Designing a minibinder against a Streptomyces DUF2087 protein

The chemical problem at this site is to cover exposed leucines while accommodating the arginines and glutamates around them. The surface, part helix and part loop, belongs to a DUF2087 domain-containing protein from Streptomyces.

Target sequence: MQDAVHRLVEAEGPIHREVLVRHLGELLYEPQPARIRGRVEDAADRLVAEERVSETNGFFDLPDRTCTYARWPLPGLTKRPAEHVSPAERQRALLGLVEDRPGLLNAEQAVAAAAGFFGWSPRAGGAPPRLMSDLYLLRDTGVLTGWPDRLEPATGAGK

Starting binder, 64 residues: MISNKFEKYLKLFKELVKDLKEVFKEEDNGEVLFDINEDKVYEEAEKHPVNSFDDLLKIIKKVR

Predicted starting complex, target first:
Amino acid sequence: MQDAVHRLVEAEGPIHREVLVRHLGELLYEPQPARIRGRVEDAADRLVAEERVSETNGFFDLPDRTCTYARWPLPGLTKRPAEHVSPAERQRALLGLVEDRPGLLNAEQAVAAAAGFFGWSPRAGGAPPRLMSDLYLLRDTGVLTGWPDRLEPATGAGK
Amino acid sequence: MISNKFEKYLKLFKELVKDLKEVFKEEDNGEVLFDINEDKVYEEAEKHPVNSFDDLLKIIKKVR
């Protein structure tokens, strides 16, 4: 089981715990996620204890792997709920949207743009508060400046 | 029509099936193994772009 979990995390990480269990359960002839859940979660927890996998906010990834892109939902295919998109991927999207329009977005506009990118409601449900928390993190870590009215990337040359 | 991601995900599927067969080999081998029809999987992948493992699993379930 550890080999299967590690292989899937390598290919699809950051991956939510529920998505990991579902994907492995769907390989059974009769899908039985409840039957396989305990084995998958135990294997994942052992991989985390051995430092072969990391876990952050219910998402598994390889240790020290960084998220370098955000996945845009393709028309007619499975849409990911905000709960199953990692904070790192959401933060990458927010940064990219601000980089495309530096100094042109306020905090609310950046959140709405990211919600639109992922196909989520910009004003209702769980996505806006999650995206706002992501945006606060980008501010607090110095990745974004111009808070809150004219967001722009911190210039890499020490700005 | 077939994306580079499709071949990656099909290989991942086959490797995961092999891993799970080893996990369940003493319990019930019939519960893990899918005999997939690769020709039908390729036909379906030409109609629908495969950009995630979820997309591949939907195709495999459709052509069972």

The structures are computed, and every effect on binding comes from calculation rather than experiment. Each round applies one or more swaps to the baseline, the best design so far.

Round 1. D19A replaces a binder aspartate in helix 1 that touches target Asp3 and Ala4 and forms a salt bridge with Arg7. The swap is expected to leave binding about as is, and the baseline stays. Alanine keeps only the Ala4 contact, suggesting that this salt bridge contributes little.

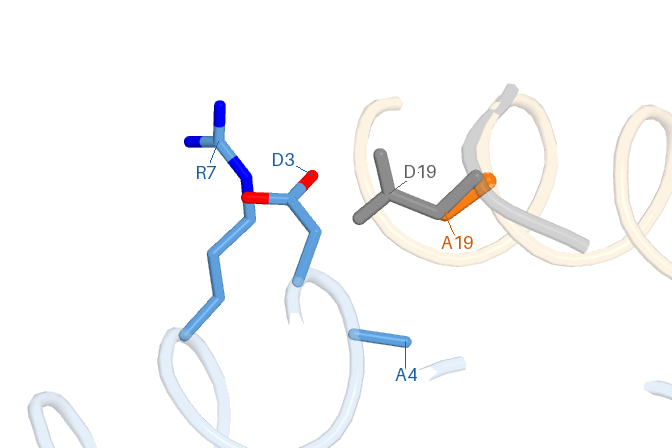
D19A beside target Asp3, Ala4 and Arg7, with the old side chain gray, the new one orange and target residues blue. Here and below, any dashes link polar atoms that lie close in one sampled model; a bond that most other predictions lack is treated as absent in the text.

Round 2. L12Y changes a helix 1 leucine that rests against target Arg7 and Ala11. The thing to know about this swap is that it greatly weakens the predicted interaction. No reliable bound arrangement emerges, so there are no contacts to interpret, though the ring may be too bulky here.

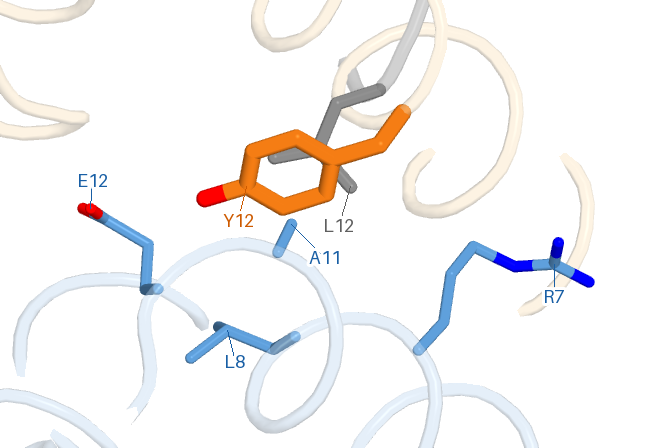
L12Y with target Arg7, Leu8, Ala11 and Glu12.

Round 3. G30I adds a side chain to a binder loop, where glycine only grazes target Tyr29. Swapped into the baseline, it boosts predicted binding and is carried forward. Ile30 lies against target Leu28, while binder Leu33 gains packing and a backbone hydrogen bond with target Leu27. The branched side chain probably both covers hydrophobic surface and steadies the loop.

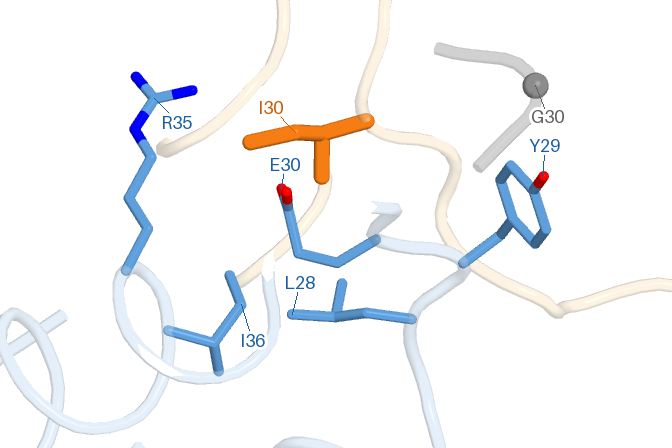
G30I near target Leu28, Tyr29 and Arg35, with the old binder laid onto the new pose.

Round 4. F24E, H48F and L57F come together. Binder Phe24 contacts target Met1, Leu28, Ile36 and Arg39; His48 touches Leu77; and Leu57 meets His23 and Glu26. This binder is modelled to engage the target less tightly than the baseline does. Glu24 holds no stable contact, Phe48 stays on Leu77, and Phe57 additionally reaches target Leu27. Losing the ring at 24 is a plausible cause, but the swaps are not separated.

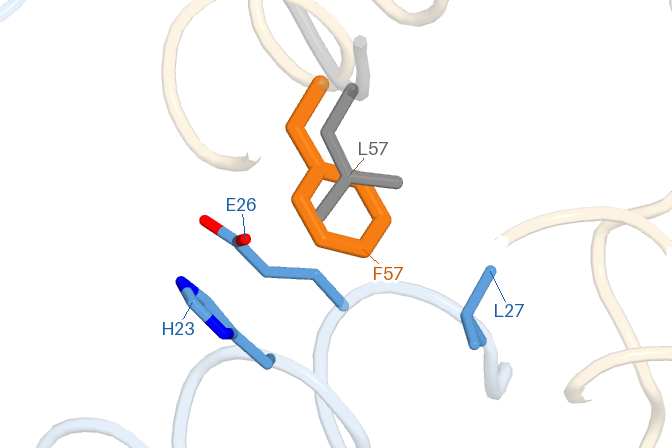
L57F with target His23, Glu26 and Leu27.

Round 5. E15L replaces a helix 1 glutamate that lies along target Arg7 and pairs with its charge. Predicted affinity is essentially unaltered, so the baseline stands. Leucine still touches Arg7, and the ion pair appears dispensable, perhaps because water competes for it.

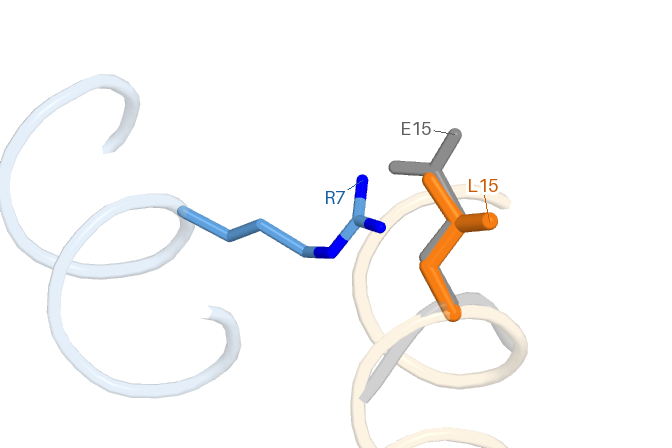
E15L beside target Arg7.

Round 6. D55L changes a helix 3 aspartate that hydrogen-bonds to target Thr78. The variant shows poorer predicted binding. Leucine reaches target Leu74 and Leu77 but cannot make the hydrogen bond, and binder Tyr9, Pro49 and Leu57 each lose some packing. The added hydrophobic contact apparently fails to repay those losses.

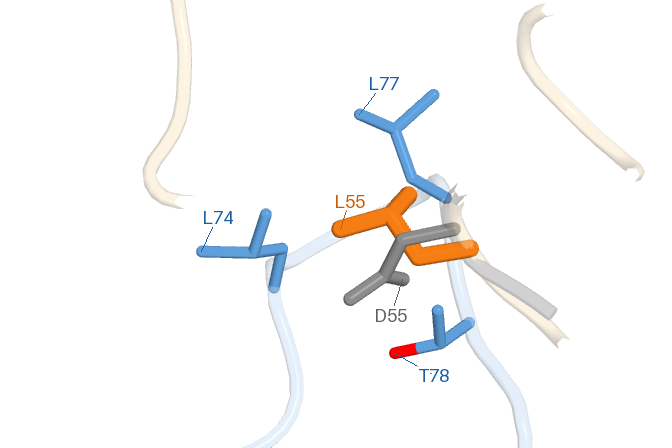
D55L with target Leu74, Leu77 and Thr78.

Round 7. E31K, H48Y and P49E all fall in binder loops. Glu31 touches target Tyr29 and shares a backbone hydrogen bond with it, His48 touches Leu77, and Pro49 rests on Leu74. The combination is expected to improve binding greatly and becomes the baseline. Lys31 preserves the Tyr29 contacts, Tyr48 spans Leu74 and Leu77, and Glu49 only brushes Trp72 and Leu74. Binder Asn51 also gains contact with target Arg71. Better coverage of this target loop may explain the gain, though no single swap can be credited.

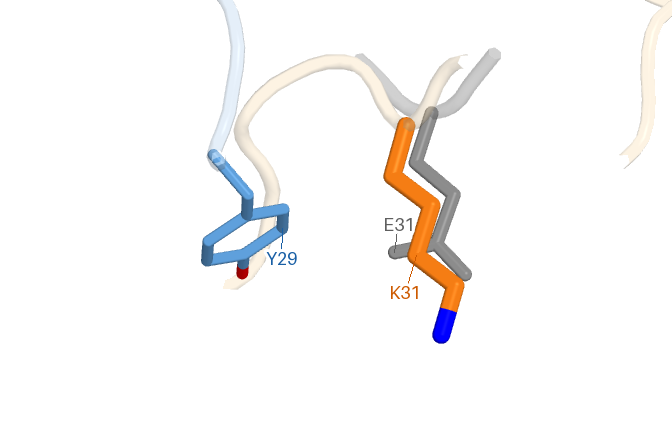
E31K beside target Tyr29.

Round 8. L12F, F34M and L57F alter binder side chains that meet, respectively, target Arg7 and Ala11, Tyr29, and His23 and Glu26. Together they sharply weaken the predicted interaction. Phe12 shifts from Arg7 toward Glu10, Met34 finds no lasting partner, and Phe57 trades Glu26 for Leu27. Binder Tyr9 also loses its hydrogen bond to target Glu12. As in round 2, a ring at 12 is suspect, although the other swaps may contribute.

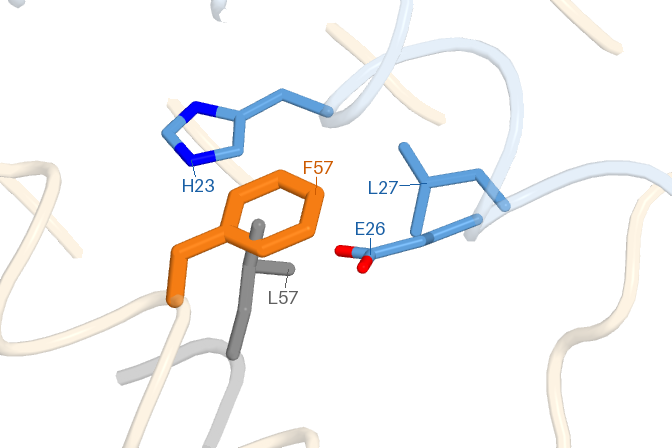
L57F with target His23, Glu26 and Leu27.

Round 9. L33Q, N51Q and D54E are combined. Binder Leu33 lies across target Leu27, Leu28 and Tyr29; Asn51 touches Arg71 and hydrogen-bonds to the Trp72 backbone; and Asp54 rests on His23, near the like charge of Glu26. Introduced into the baseline, the swaps impair predicted binding. Gln51 retains its partners and Glu54 gains a salt bridge to Arg22. Gln33 keeps its backbone bond to Leu27 but leaves Leu28 and Tyr29, a loss that may outweigh the new ion pair.

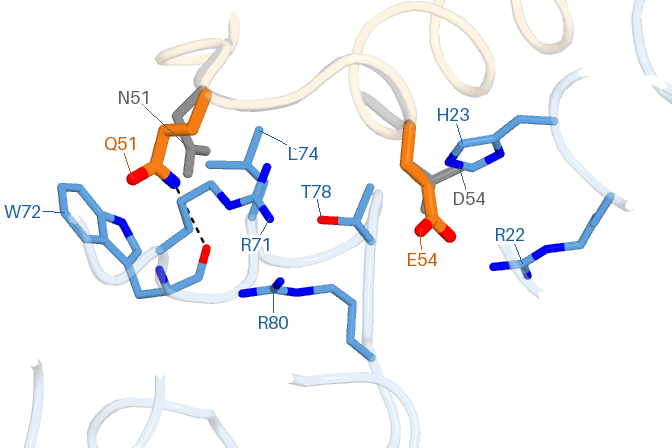
D54E and N51Q with target Arg22, His23, Arg71 and Trp72.

Round 10. E15Y again replaces the glutamate paired with target Arg7. This binder is predicted to hold the target about as tightly as the baseline, which is retained. Tyrosine lies against Arg7 without a salt bridge, so there seems to be room for a ring but no reward for it.

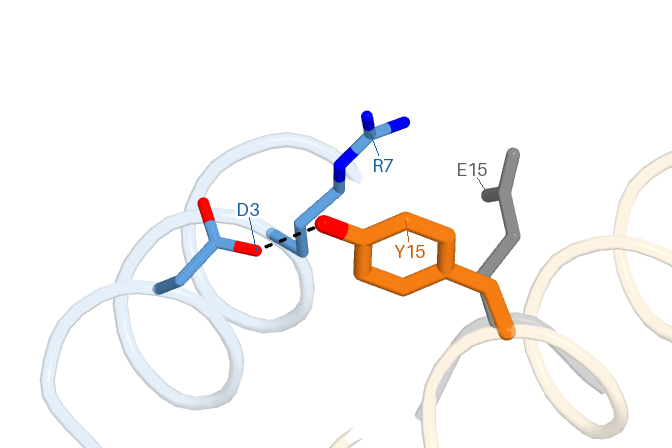
E15Y with target Asp3 and Arg7.

Round 11. L20H, E27K and V50A come as a set. Binder Leu20 contacts target Met1 and Leu27, binder Glu27 pairs with Arg39, and Val50 skims Leu74. Predicted affinity is severely compromised, and no dependable complex is obtained. A polar ring among hydrophobic residues and a lysine facing arginine are both plausible liabilities, but neither is tested alone.

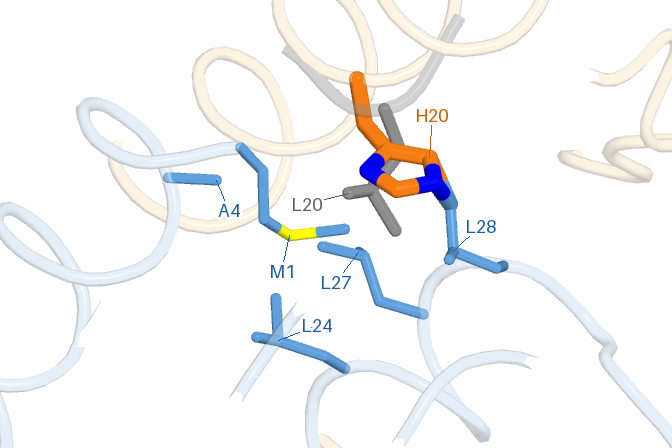
L20H with target Met1, Leu24, Leu27 and Leu28.

Round 12. L16F enlarges a helix 1 leucine nestled among target Ala4, Arg7, Leu24 and Leu27. The variant shows much poorer predicted binding. The ring exchanges Arg7 for Leu8, while binder Tyr9, Ile30 and Phe34 lose their contacts with target Glu12, Leu28 and Tyr29, respectively. Such scattered losses suggest that the extra bulk shifts the whole binder.

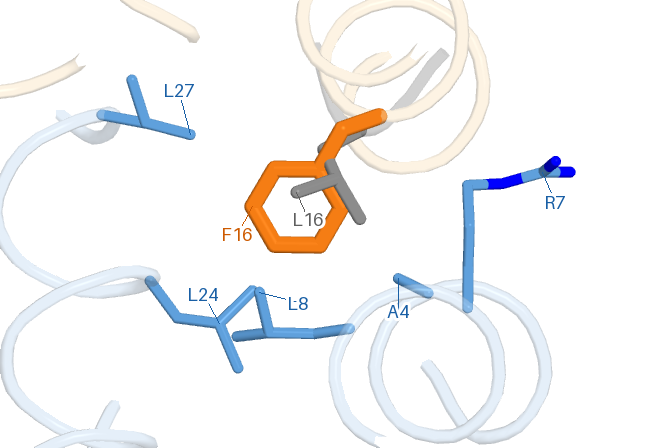
L16F with target Ala4, Arg7, Leu8, Leu24 and Leu27.

Round 13. L12H, V32T and L33D are next. Binder Leu12 meets target Arg7 and Ala11, while Leu33 covers the stretch from Leu27 to Tyr29 that Val32 only grazes. The swaps are expected to weaken binding greatly. His12 keeps only Ala11, Thr32 and Asp33 make no persistent contact, and the backbone bonds to target Leu27 and Tyr29 disappear. Both the ring at 12 and the more polar loop could be responsible.

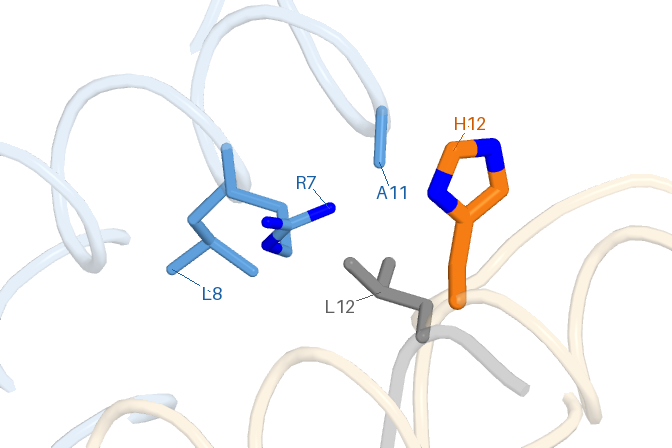
L12H with target Arg7, Leu8 and Ala11.

Round 14. F24D changes only the binder phenylalanine that spans target Met1, Leu28, Ile36 and Arg39. It weakens the predicted interaction. Like glutamate in round 4, aspartate finds no steady partner despite the nearby arginine, which suggests that this patch needs nonpolar coverage more than a countercharge.

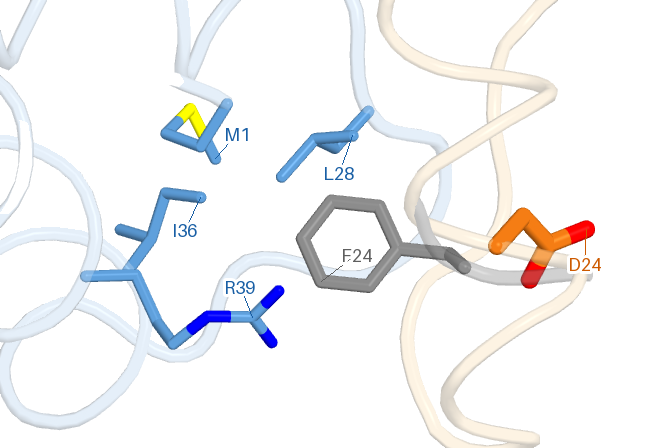
F24D with target Met1, Leu28, Ile36 and Arg39.

Round 15. E15A trims the glutamate that pairs with target Arg7. Placed in the baseline, it does not appreciably alter predicted binding and is not adopted. Even alanine touches Arg7; taken with leucine and tyrosine, this implies that neither charge nor size matters much here.

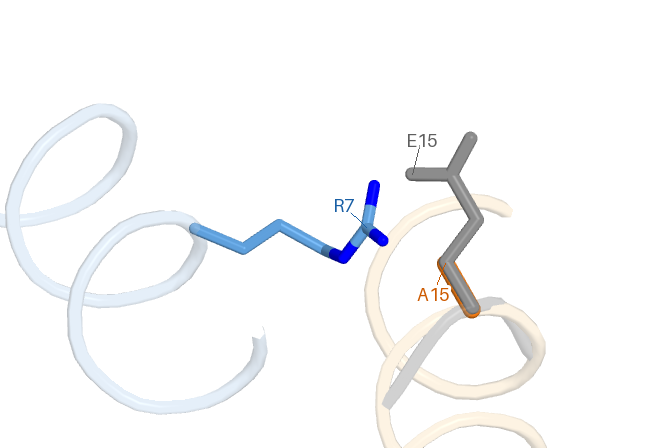
E15A beside target Arg7.

Round 16. L20V, F34Y and D55Q are tried together. Binder Leu20 touches target Met1 and Leu27, Phe34 touches Tyr29, and Asp55 rests on Leu74 while hydrogen-bonding to Thr78. The resulting binder is modelled to engage less tightly than the baseline. Val20 hardly reaches the target, Tyr34 has no stable contact, and Gln55 bonds to the Trp72 backbone instead of Thr78. Thinner packing may be the cause, although the Thr78 bond is also lost, as in round 6.

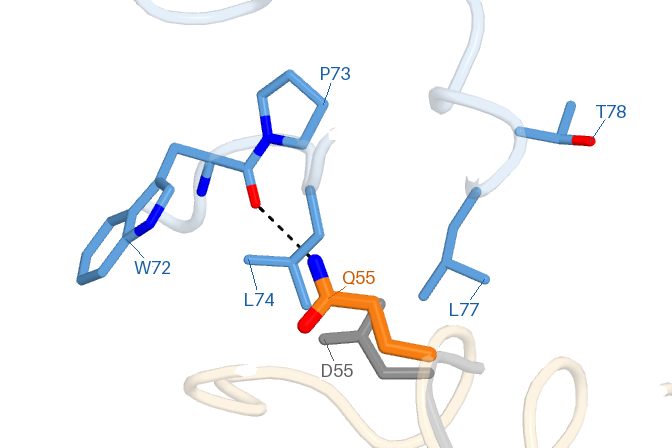
D55Q with target Trp72, Leu74, Leu77 and Thr78.

Round 17. Y9W replaces the helix 1 tyrosine that hydrogen-bonds to target Glu12. Predicted affinity falls steeply. Tryptophan lies against Ala11 and Glu12 without that bond, and binder Asn51 loses its bond to the target Trp72 backbone. The tyrosine hydroxyl probably matters, though the larger ring may also disturb its neighbors.

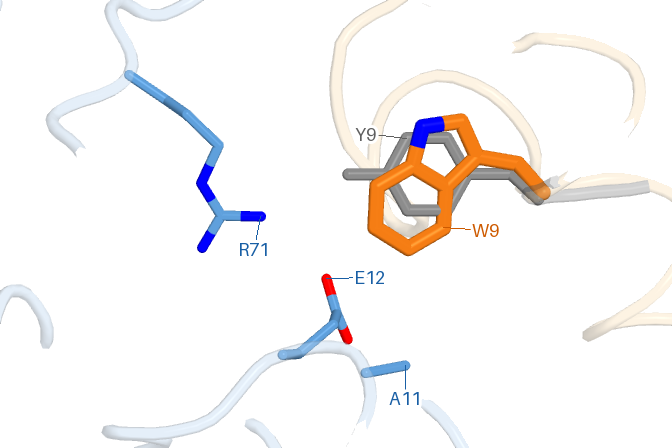
Y9W with target Ala11, Glu12 and Arg71.

The best design is the one from round 7, carrying G30I, E31K, H48Y and P49E. It is predicted to bind far better than the starting binder, with a confidently modelled interface.

Final binder: MISNKFEKYLKLFKELVKDLKEVFKEEDNIKVLFDINEDKVYEEAEKYEVNSFDDLLKIIKKVR

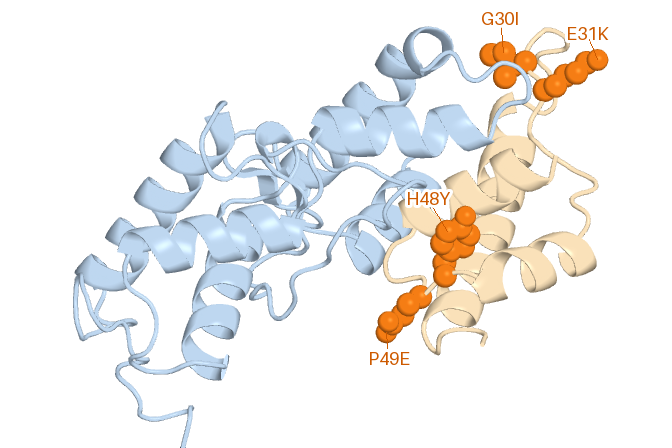
The final complex, with the target pale blue, the binder pale orange and side chains that differ from the start as orange spheres.

For this target, the predictions favor a closely fitted hydrophobic helix flanked by well-packed loops. Binder positions 12 and 16 suit leucine, 24 a large nonpolar ring, and 30 a branched hydrophobe against target Leu28. Tyr9 and Asp55 supply hydrogen bonds worth keeping, to target Glu12 and Thr78. Evidence from combined swaps also favors leucine at 20 and 33, and Lys31, Tyr48 and Glu49 as a set. Position 15 is permissive and 19 accepts alanine, so either salt bridge to target Arg7 looks individually expendable. The changes to avoid are rings at 12 or 16, tryptophan at 9, acids at 24, leucine at 55 and, more tentatively, polar side chains at 33.